Mutating a helical minibinder against a DUF2501 protein

The chemical problem at this site was one of mixed character: helices rich in leucine and alanine, interspersed with serines and lysines. Covering such a surface means shielding nonpolar groups from water without stranding polar ones. The target was a DUF2501 domain-containing protein from Budviciaceae, possibly one domain of it, and the binder had 93 residues. All structures and binding effects here were computed, and none was measured experimentally.

Target sequence: MNLTKTTIALSLLLASAAYAAGESKGGSLAFLTSLIKGGTQAVAAKTMSNAAGVMEYCVKRKLVEATDPENLKNKLKDKLGLSDPKASKQKEYQEYMDGLKGVITLHNNKTLDLNSLGNSALAEKVKSKACDVALSQGINYISK

Starting binder: NHPDEELSMGELMDKVDKILKKILQTDSVKEAIDFIKEQVSEKNIYNMPMVLMFLIALAQNGEYSKKQRRRIKSVAIELAKVVAANMAKAAAQ

In silico complex, binder last:
Amino acid sequence: MNLTKTTIALSLLLASAAYAAGESKGGSLAFLTSLIKGGTQAVAAKTMSNAAGVMEYCVKRKLVEATDPENLKNKLKDKLGLSDPKASKQKEYQEYMDGLKGVITLHNNKTLDLNSLGNSALAEKVKSKACDVALSQGINYISK
Amino acid sequence: NHPDEELSMGELMDKVDKILKKILQTDSVKEAIDFIKEQVSEKNIYNMPMVLMFLIALAQNGEYSKKQRRRIKSVAIELAKVVAANMAKAAAQ
Repeated sequence: MNLTKTTIALSLLLASAAYAAGESKGGSLAFLTSLIKGGTQAVAAKTMSNAAGVMEYCVKRKLVEATDPENLKNKLKDKLGLSDPKASKQKEYQEYMDGLKGVITLHNNKTLDLNSLGNSALAEKVKSKACDVALSQGINYISK
Repeated sequence: NHPDEELSMGELMDKVDKILKKILQTDSVKEAIDFIKEQVSEKNIYNMPMVLMFLIALAQNGEYSKKQRRRIKSVAIELAKVVAANMAKAAAQ
């Protein structure tokens, strides 16, 4: 009985320390934990316009391989109404441009900047996972 | 020369990568903890918890053998005690 209470108290202390660290980084720690623990939704772009930009970023940097990537890109941009660069006032075009720069806006409205992760082996795994998800988002969108 | 600064995301990932390699090279939890303390300053109360949470996530979701996961978990448990002690000390001040 006392061991159970001690374990619970230690777990609460650890959760408080982790939460405080996450709050210092603006939730970055909880977000990174979600990237490693979670499935594809943890790194999925909130909007398809952002996902299309992220997919293009990933393909250009060879972080993901796609069959006929120019055709996929063109189909996505056409379907999303992004083929005209003069649509710069549109929210959708800005979301696309953010993705082209490697910035993902997630469903919780936090951002993941792939350029900020560095070049460690761990960073490359996170980038690869995010790129795989963006490619899947693009393919699934065209197939519907 | 700024061991008490908060780690950037890239710095954090680089240090976690080095720490993970050390954990998997040694059977000594103490040696791994000593290495973590060398890599990550205890003066900033947020850096060690961030490393801890990364290690826990890797142990649960990483592509590791059962033996490797046990090693990572063992180190994480001991690191959690270090983090808890540091947080308790900070709260007393």

Each design was compared with the parent sequence, meaning the best binder so far. Residues belong to the binder unless labelled as the target's. The starting binder could not be placed reliably on the target, so its residues had no known partners.

Design 1 changed D to N at position 14 and D to Q at 17, in helix 1, and Q to R at 60, in helix 3. Binding was evaluated for these mutations, which were predicted to hurt it. They made the binder more positive, but no dependable pose emerged to explain the loss, and the parent stayed.

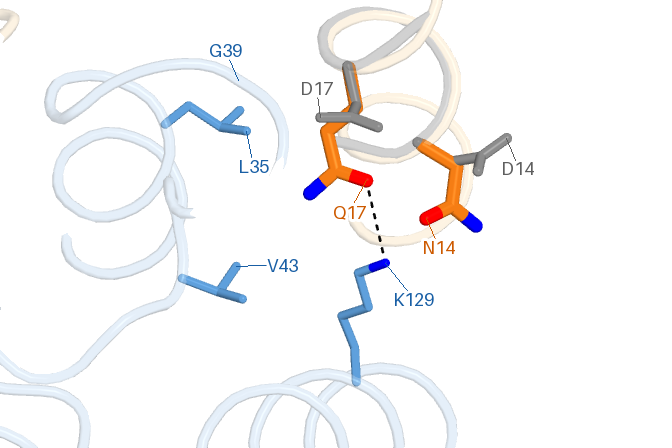
D14N and D17Q with target L35, G39, V43 and K129, the old binder overlaid on the new pose; old side chains are gray, new ones orange and target residues blue. Here and below, any dashes link polar atoms that lie close in one sampled model; a bond that most other predictions lack is treated as absent in the text.

Design 2 changed V to A at position 16, in helix 1, and L to E at 58, in helix 3. Applied to this binder, the pair yielded a looser predicted binder and was dropped. Both removed nonpolar surface, a possible cause, though the placement remained uncertain.

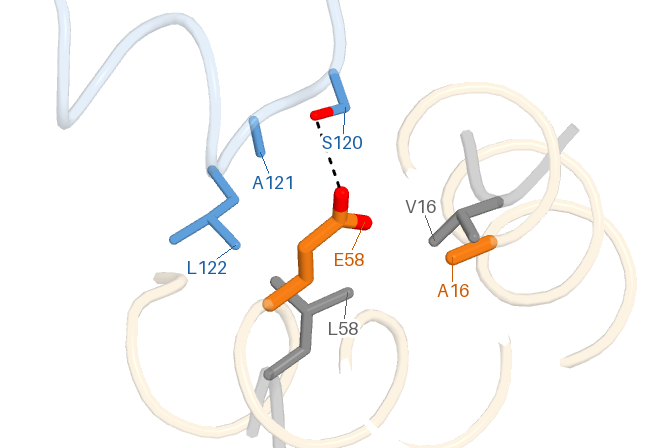
V16A and L58E with target S120, A121 and L122, the old binder overlaid.

Design 3 changed S to D at loop position 8 and F to L at 54, in helix 3. Following these mutations, the target was predicted to be bound about as well as before. Leucine kept position 54 nonpolar, but the binder still had no clear seat, and the parent was retained.

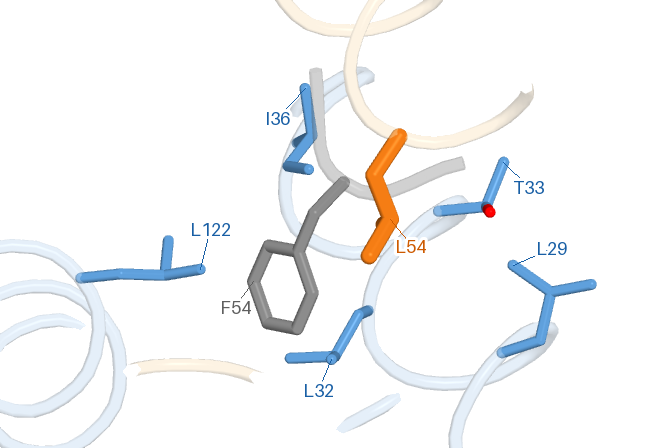
F54L with target L29, L32, T33, I36 and L122.

Design 4 changed L to Y at position 58 and N to Q at 61, in the loop after helix 3. If these mutations were made, the model suggested, binding would be compromised. No trustworthy contacts explained why, and neither larger side chain was kept.

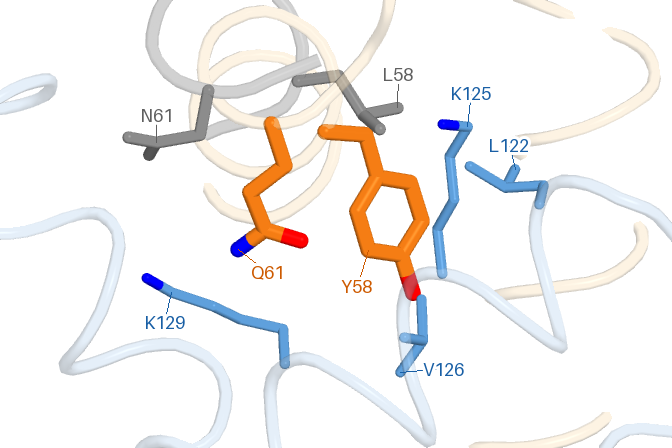
L58Y and N61Q with target L122, K125, V126 and K129, the old binder overlaid.

Design 5 changed M to P at position 9, in helix 1, L to F at 58 and Q to M at 60. Evaluation predicted that the set hurt binding, and it was discarded. Proline removed a long nonpolar side chain, but with the pose unresolved no single mutation could be blamed.

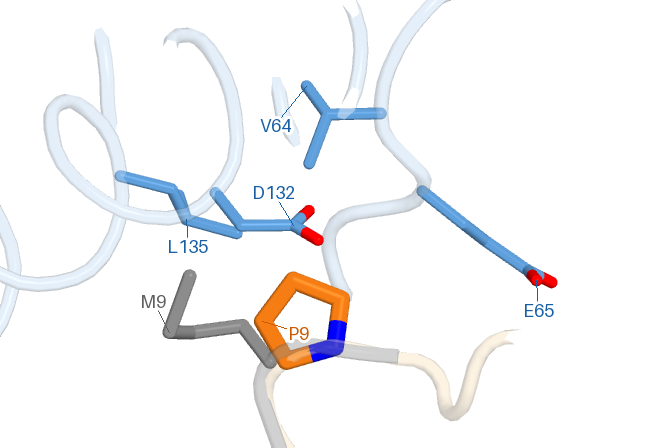
M9P with target V64, E65, D132 and L135, the old binder overlaid.

Design 6 changed Q to I at position 60 and A to L at 84, in helix 4. This yielded a weaker binder in the calculation and was rejected. The added hydrophobic bulk established no definite interface.

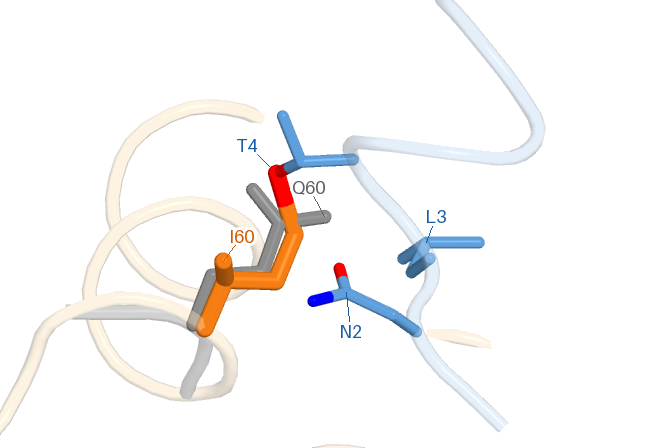
Q60I with target N2, L3 and T4, the old binder overlaid.

Design 7 changed M to E at position 13, in helix 1, and V to M at 83, in helix 4. Afterward the target was predicted to be bound less well, so the parent stood. Charging a nonpolar position may have been costly, though no reliable structure supported that inference.

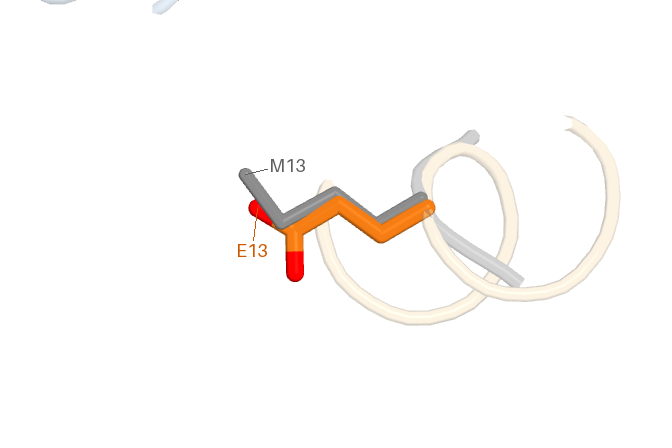
M13E, the old binder overlaid, with no target residue close enough to draw.

Design 8 changed Y to I at position 46, in helix 3, and N to K at 61. Were these made, binding would be expected to suffer. The orientation stayed ambiguous, the cause was unclear, and both were dropped.

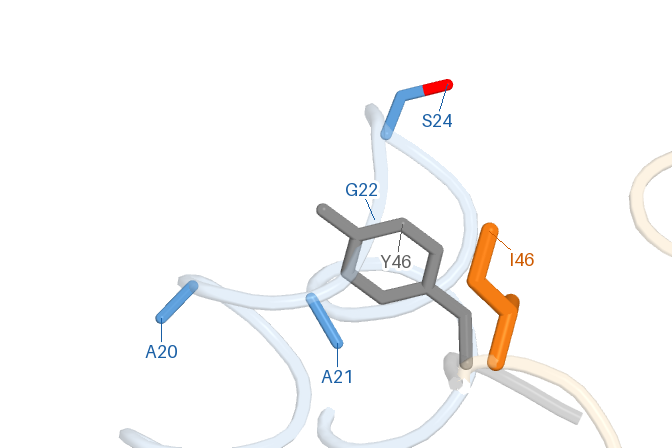
Y46I with target A20, A21, G22 and S24.

Design 9 changed M to F at position 50 and F to N at 54, both in helix 3. When evaluated, the pair hurt predicted binding and was set aside. It moved an aromatic ring about one turn along the helix, with no credible contacts to account for the result.

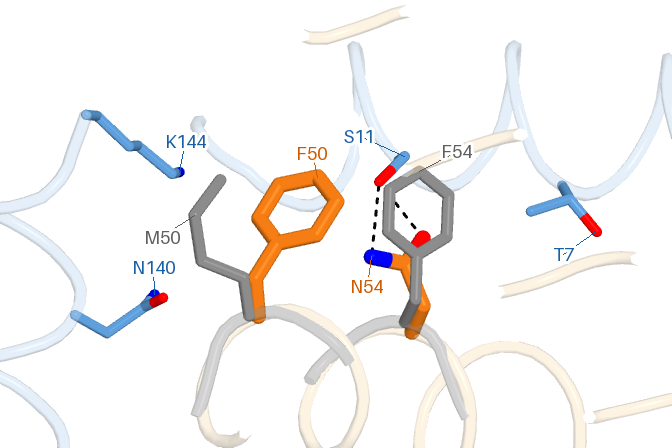
M50F and F54N with target T7, S11, N140 and K144, the old binder overlaid.

Design 10 changed L to M at position 12 and D to Y at 17, in helix 1, and A to G at 80, in helix 4. These yielded a looser modelled binder and were not kept. Glycine can destabilize a helix, but the uncertain pose left that a guess.

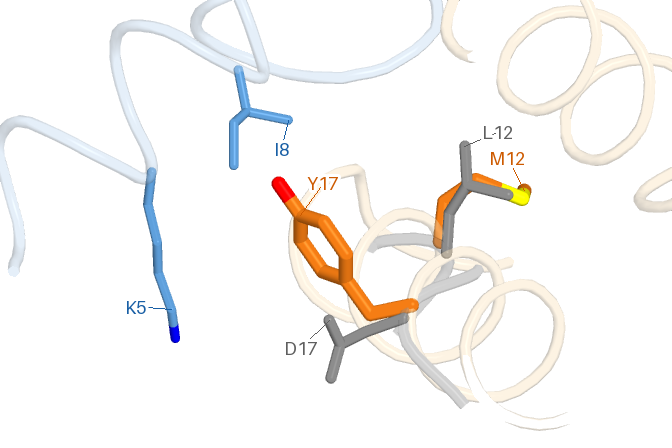
L12M and D17Y with target K5 and I8, the old binder overlaid.

Design 11 changed F to Y at position 54 and A to V at 57, in helix 3. With these mutations, the target was predicted to be bound worse than by the parent, which remained. The extra hydroxyl and branching brought no settled pose to interpret.

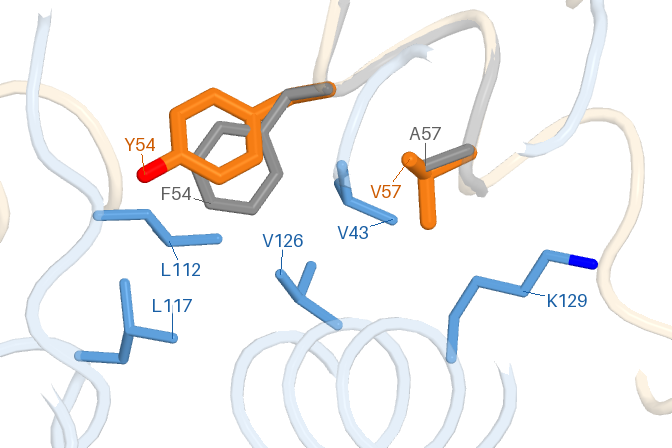
F54Y and A57V with target V43, L112, L117, V126 and K129, the old binder overlaid.

Design 12 changed P to G at position 49, M to S at 50 and L to F at 58, all in helix 3. If these were made, predicted binding would be greatly improved, and this became the parent sequence. A well-defined pose appeared, with F58 against target I36 and L122, G49 grazing target A17 and S50 grazing target L29. The ring plausibly bridged nonpolar parts of the target while the smaller residues let the helix approach. F58 had not sufficed in design 5, so the credit belonged to the combination.

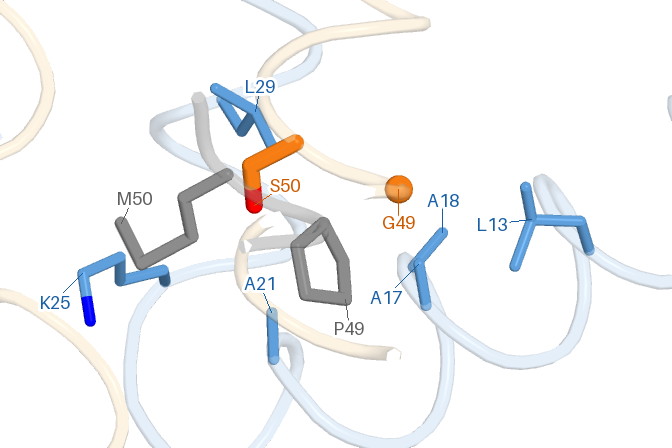
P49G and M50S with target L13, A17, A18, A21, K25 and L29.

Design 13 changed S to F at position 8 and E to Q at 63, both in loops. S8 had brushed target K25, and E63 had formed salt bridges with target K125 and K129. Evaluation predicted that the pair hurt binding badly, and the parent stayed. The pose became unreliable. Neutral glutamine cannot form a salt bridge, a likely cost, although the bulky F8 may have contributed.

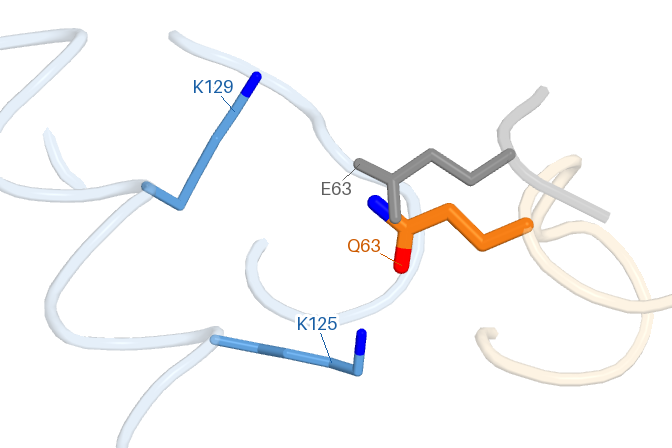
E63Q with target K125 and K129.

Design 14 changed S to E at position 50 and N to S at 61. S50 had only skimmed target L29, while N61 had hydrogen-bonded to the backbone of target I36. The mutations yielded a tighter predicted binder, the new parent. E50 hydrogen-bonded to target S24, formed a salt bridge with target K25 and rested on target L29. S61 kept the backbone bond and also nestled against target I36. Elsewhere M53 gained target A21 and A57 gained target K37, while I56 lost target L14. Glutamate seemed suited to this boundary, with carbons for the leucine and charge for the lysine, but its effect was not separated from that of S61.

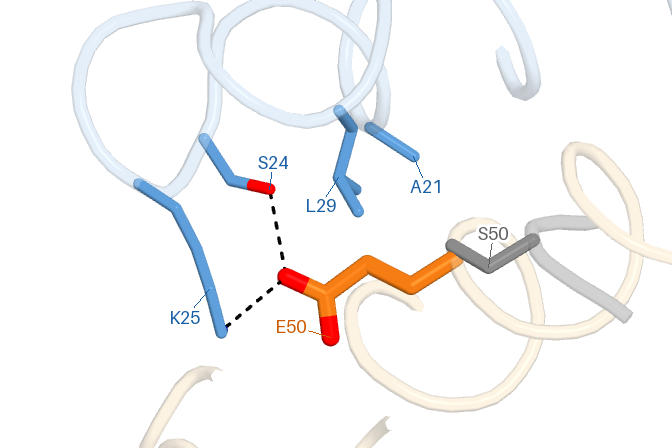
S50E with target A21, S24, K25 and L29.

Design 15 changed L to P at position 12 and D to H at 17. L12 had lain against target L29, and D17 had touched target S120 and L122, hydrogen-bonding to the latter's backbone. Following these mutations, the target was predicted to be bound far worse, and they were rejected. No dependable pose survived. Proline probably distorted helix 1, and histidine may not have replaced the aspartate's bond.

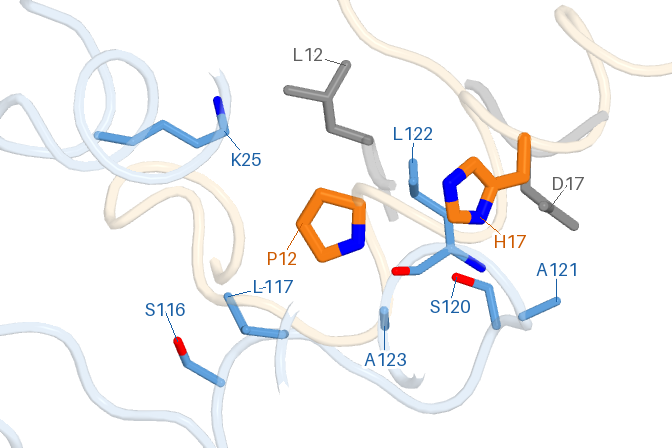
L12P and D17H, overlaid on the parent's pose, with target K25, S116, L117, S120 and L122.

Design 16 changed S to P at position 8 and F to Q at 54. S8 had lightly touched target K25, and F54 had sat among target L29, T33, I36 and L122. If these were made, binding would be expected to be severely compromised, so the parent was kept. The binder shifted, and neither new residue held a lasting contact. L7 lost its backbone hydrogen bond to target K25, and M9 left target K25 and L29. A polar amide probably suited the greasy patch poorly, and proline may have reshaped the loop.

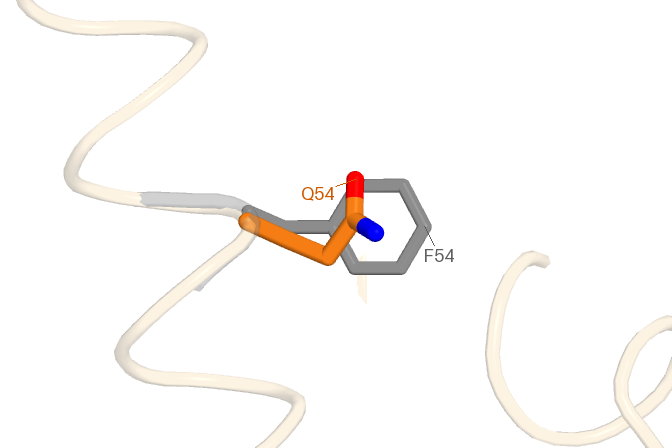
F54Q, the old binder overlaid, with no target residue close enough to draw.

Design 17 changed L to P at loop position 7, E to D at 50 and F to I at 54. The L7 backbone had bonded to target K25, E50 had engaged target S24, K25 and L29, and F54 had covered target L29, T33, I36 and L122. On evaluation, the set greatly hurt predicted binding and was discarded. In a displaced pose, P7 grazed target S28, D50 lay on target Y19 and L29 without the salt bridge, and I54 kept only target L29. E6 bonded to target S28, M9 traded target K25 and L29 for target F31, and M53 lost target A21. Preserving charge and hydrophobicity was apparently not enough when reach shrank, though proline's lack of a backbone NH could also have mattered.

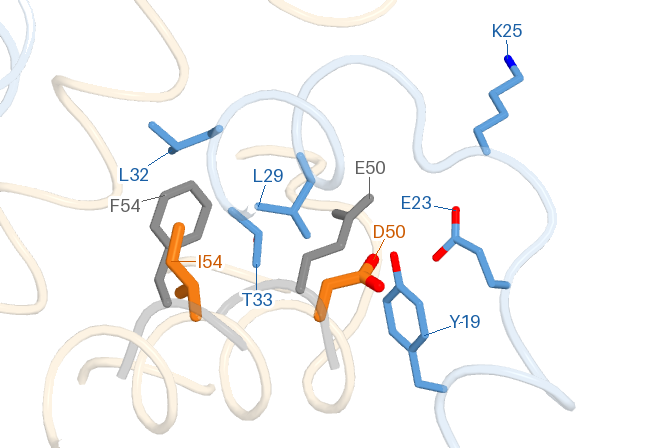
E50D and F54I with target Y19, K25, L29, L32 and T33, the old binder overlaid.

Design 18 changed L to D at position 12, M to R at 13 and A to Q at 57. L12 had contacted target L29, M13 target L117, L122, A123 and V126, and A57 target T33, I36 and K37. These yielded a much looser predicted binder and were dropped. The placement became indeterminate, probably because charges faced nonpolar surface and glutamine crowded the space that alanine had occupied.

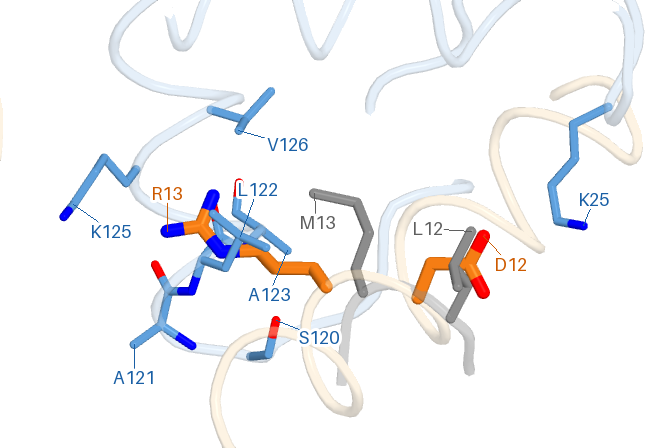
L12D and M13R, overlaid on the parent's pose, with target K25, L122, A123 and V126.

Design 19 changed V to I at loop position 40 and Y to K at 46. Neither old residue had touched the target consistently. Following these mutations, the target was predicted to be bound better, and both were kept. I40 still made no stable contact, and K46 just reached target A20, A21 and S24. I45 gained target A20, and L52 and M53 gained target A17, while M53 lost target A21 and F54 lost target T33. The mutated residues' own contacts explained little; helix 3 may have settled more favorably.

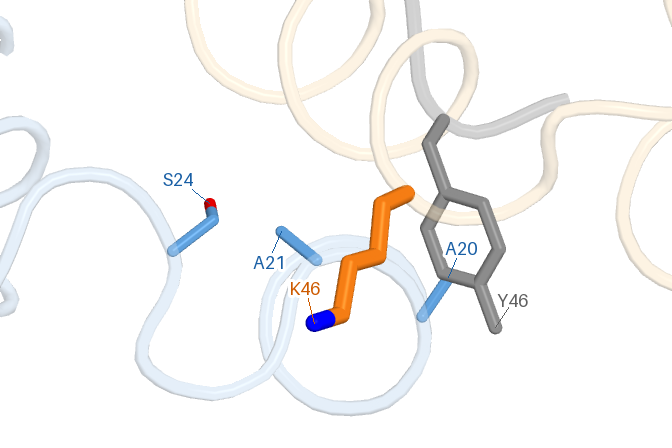
Y46K with target A20, A21 and S24.

Design 19 was the best overall, with a confidently modelled interface and far better predicted binding than the start. It carried I40, K46, G49, E50, F58 and S61.

Final binder: NHPDEELSMGELMDKVDKILKKILQTDSVKEAIDFIKEQISEKNIKNMGEVLMFLIAFAQSGEYSKKQRRRIKSVAIELAKVVAANMAKAAAQ

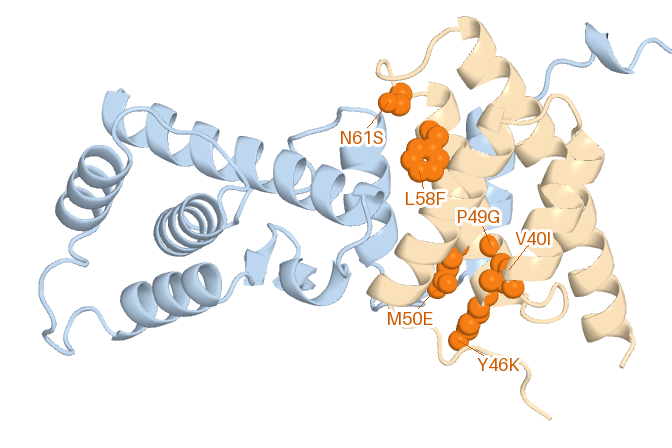
The final complex, with the target pale blue, the binder pale orange and side chains differing from the start as orange spheres.

The predictions favored a nonpolar face built from binder helices 1 and 3, although mutations always came in groups, so individual preferences remain inferences. On helix 1, M9, L12, M13 and V16 together covered target L29, L32, L117, L122 and V126. On helix 3, they favored phenylalanines at 54 and 58 against target L29, I36 and L122, and a small residue at 57. I45, L52, M53 and I56 extended this face over target L13, L14, A17 and A20.

Around that core, the predictions favored glutamates at 50, for target S24 and K25, and at 63, for target K125 and K129. A small serine at 61 bonded to the backbone of target I36, and the backbones of L7 and G10 bonded to target K25 and S116. They disfavored designs that put charge at 12 or 13, polar groups at 54 or proline in or just before helix 1, and those that shortened E50 or neutralized E63.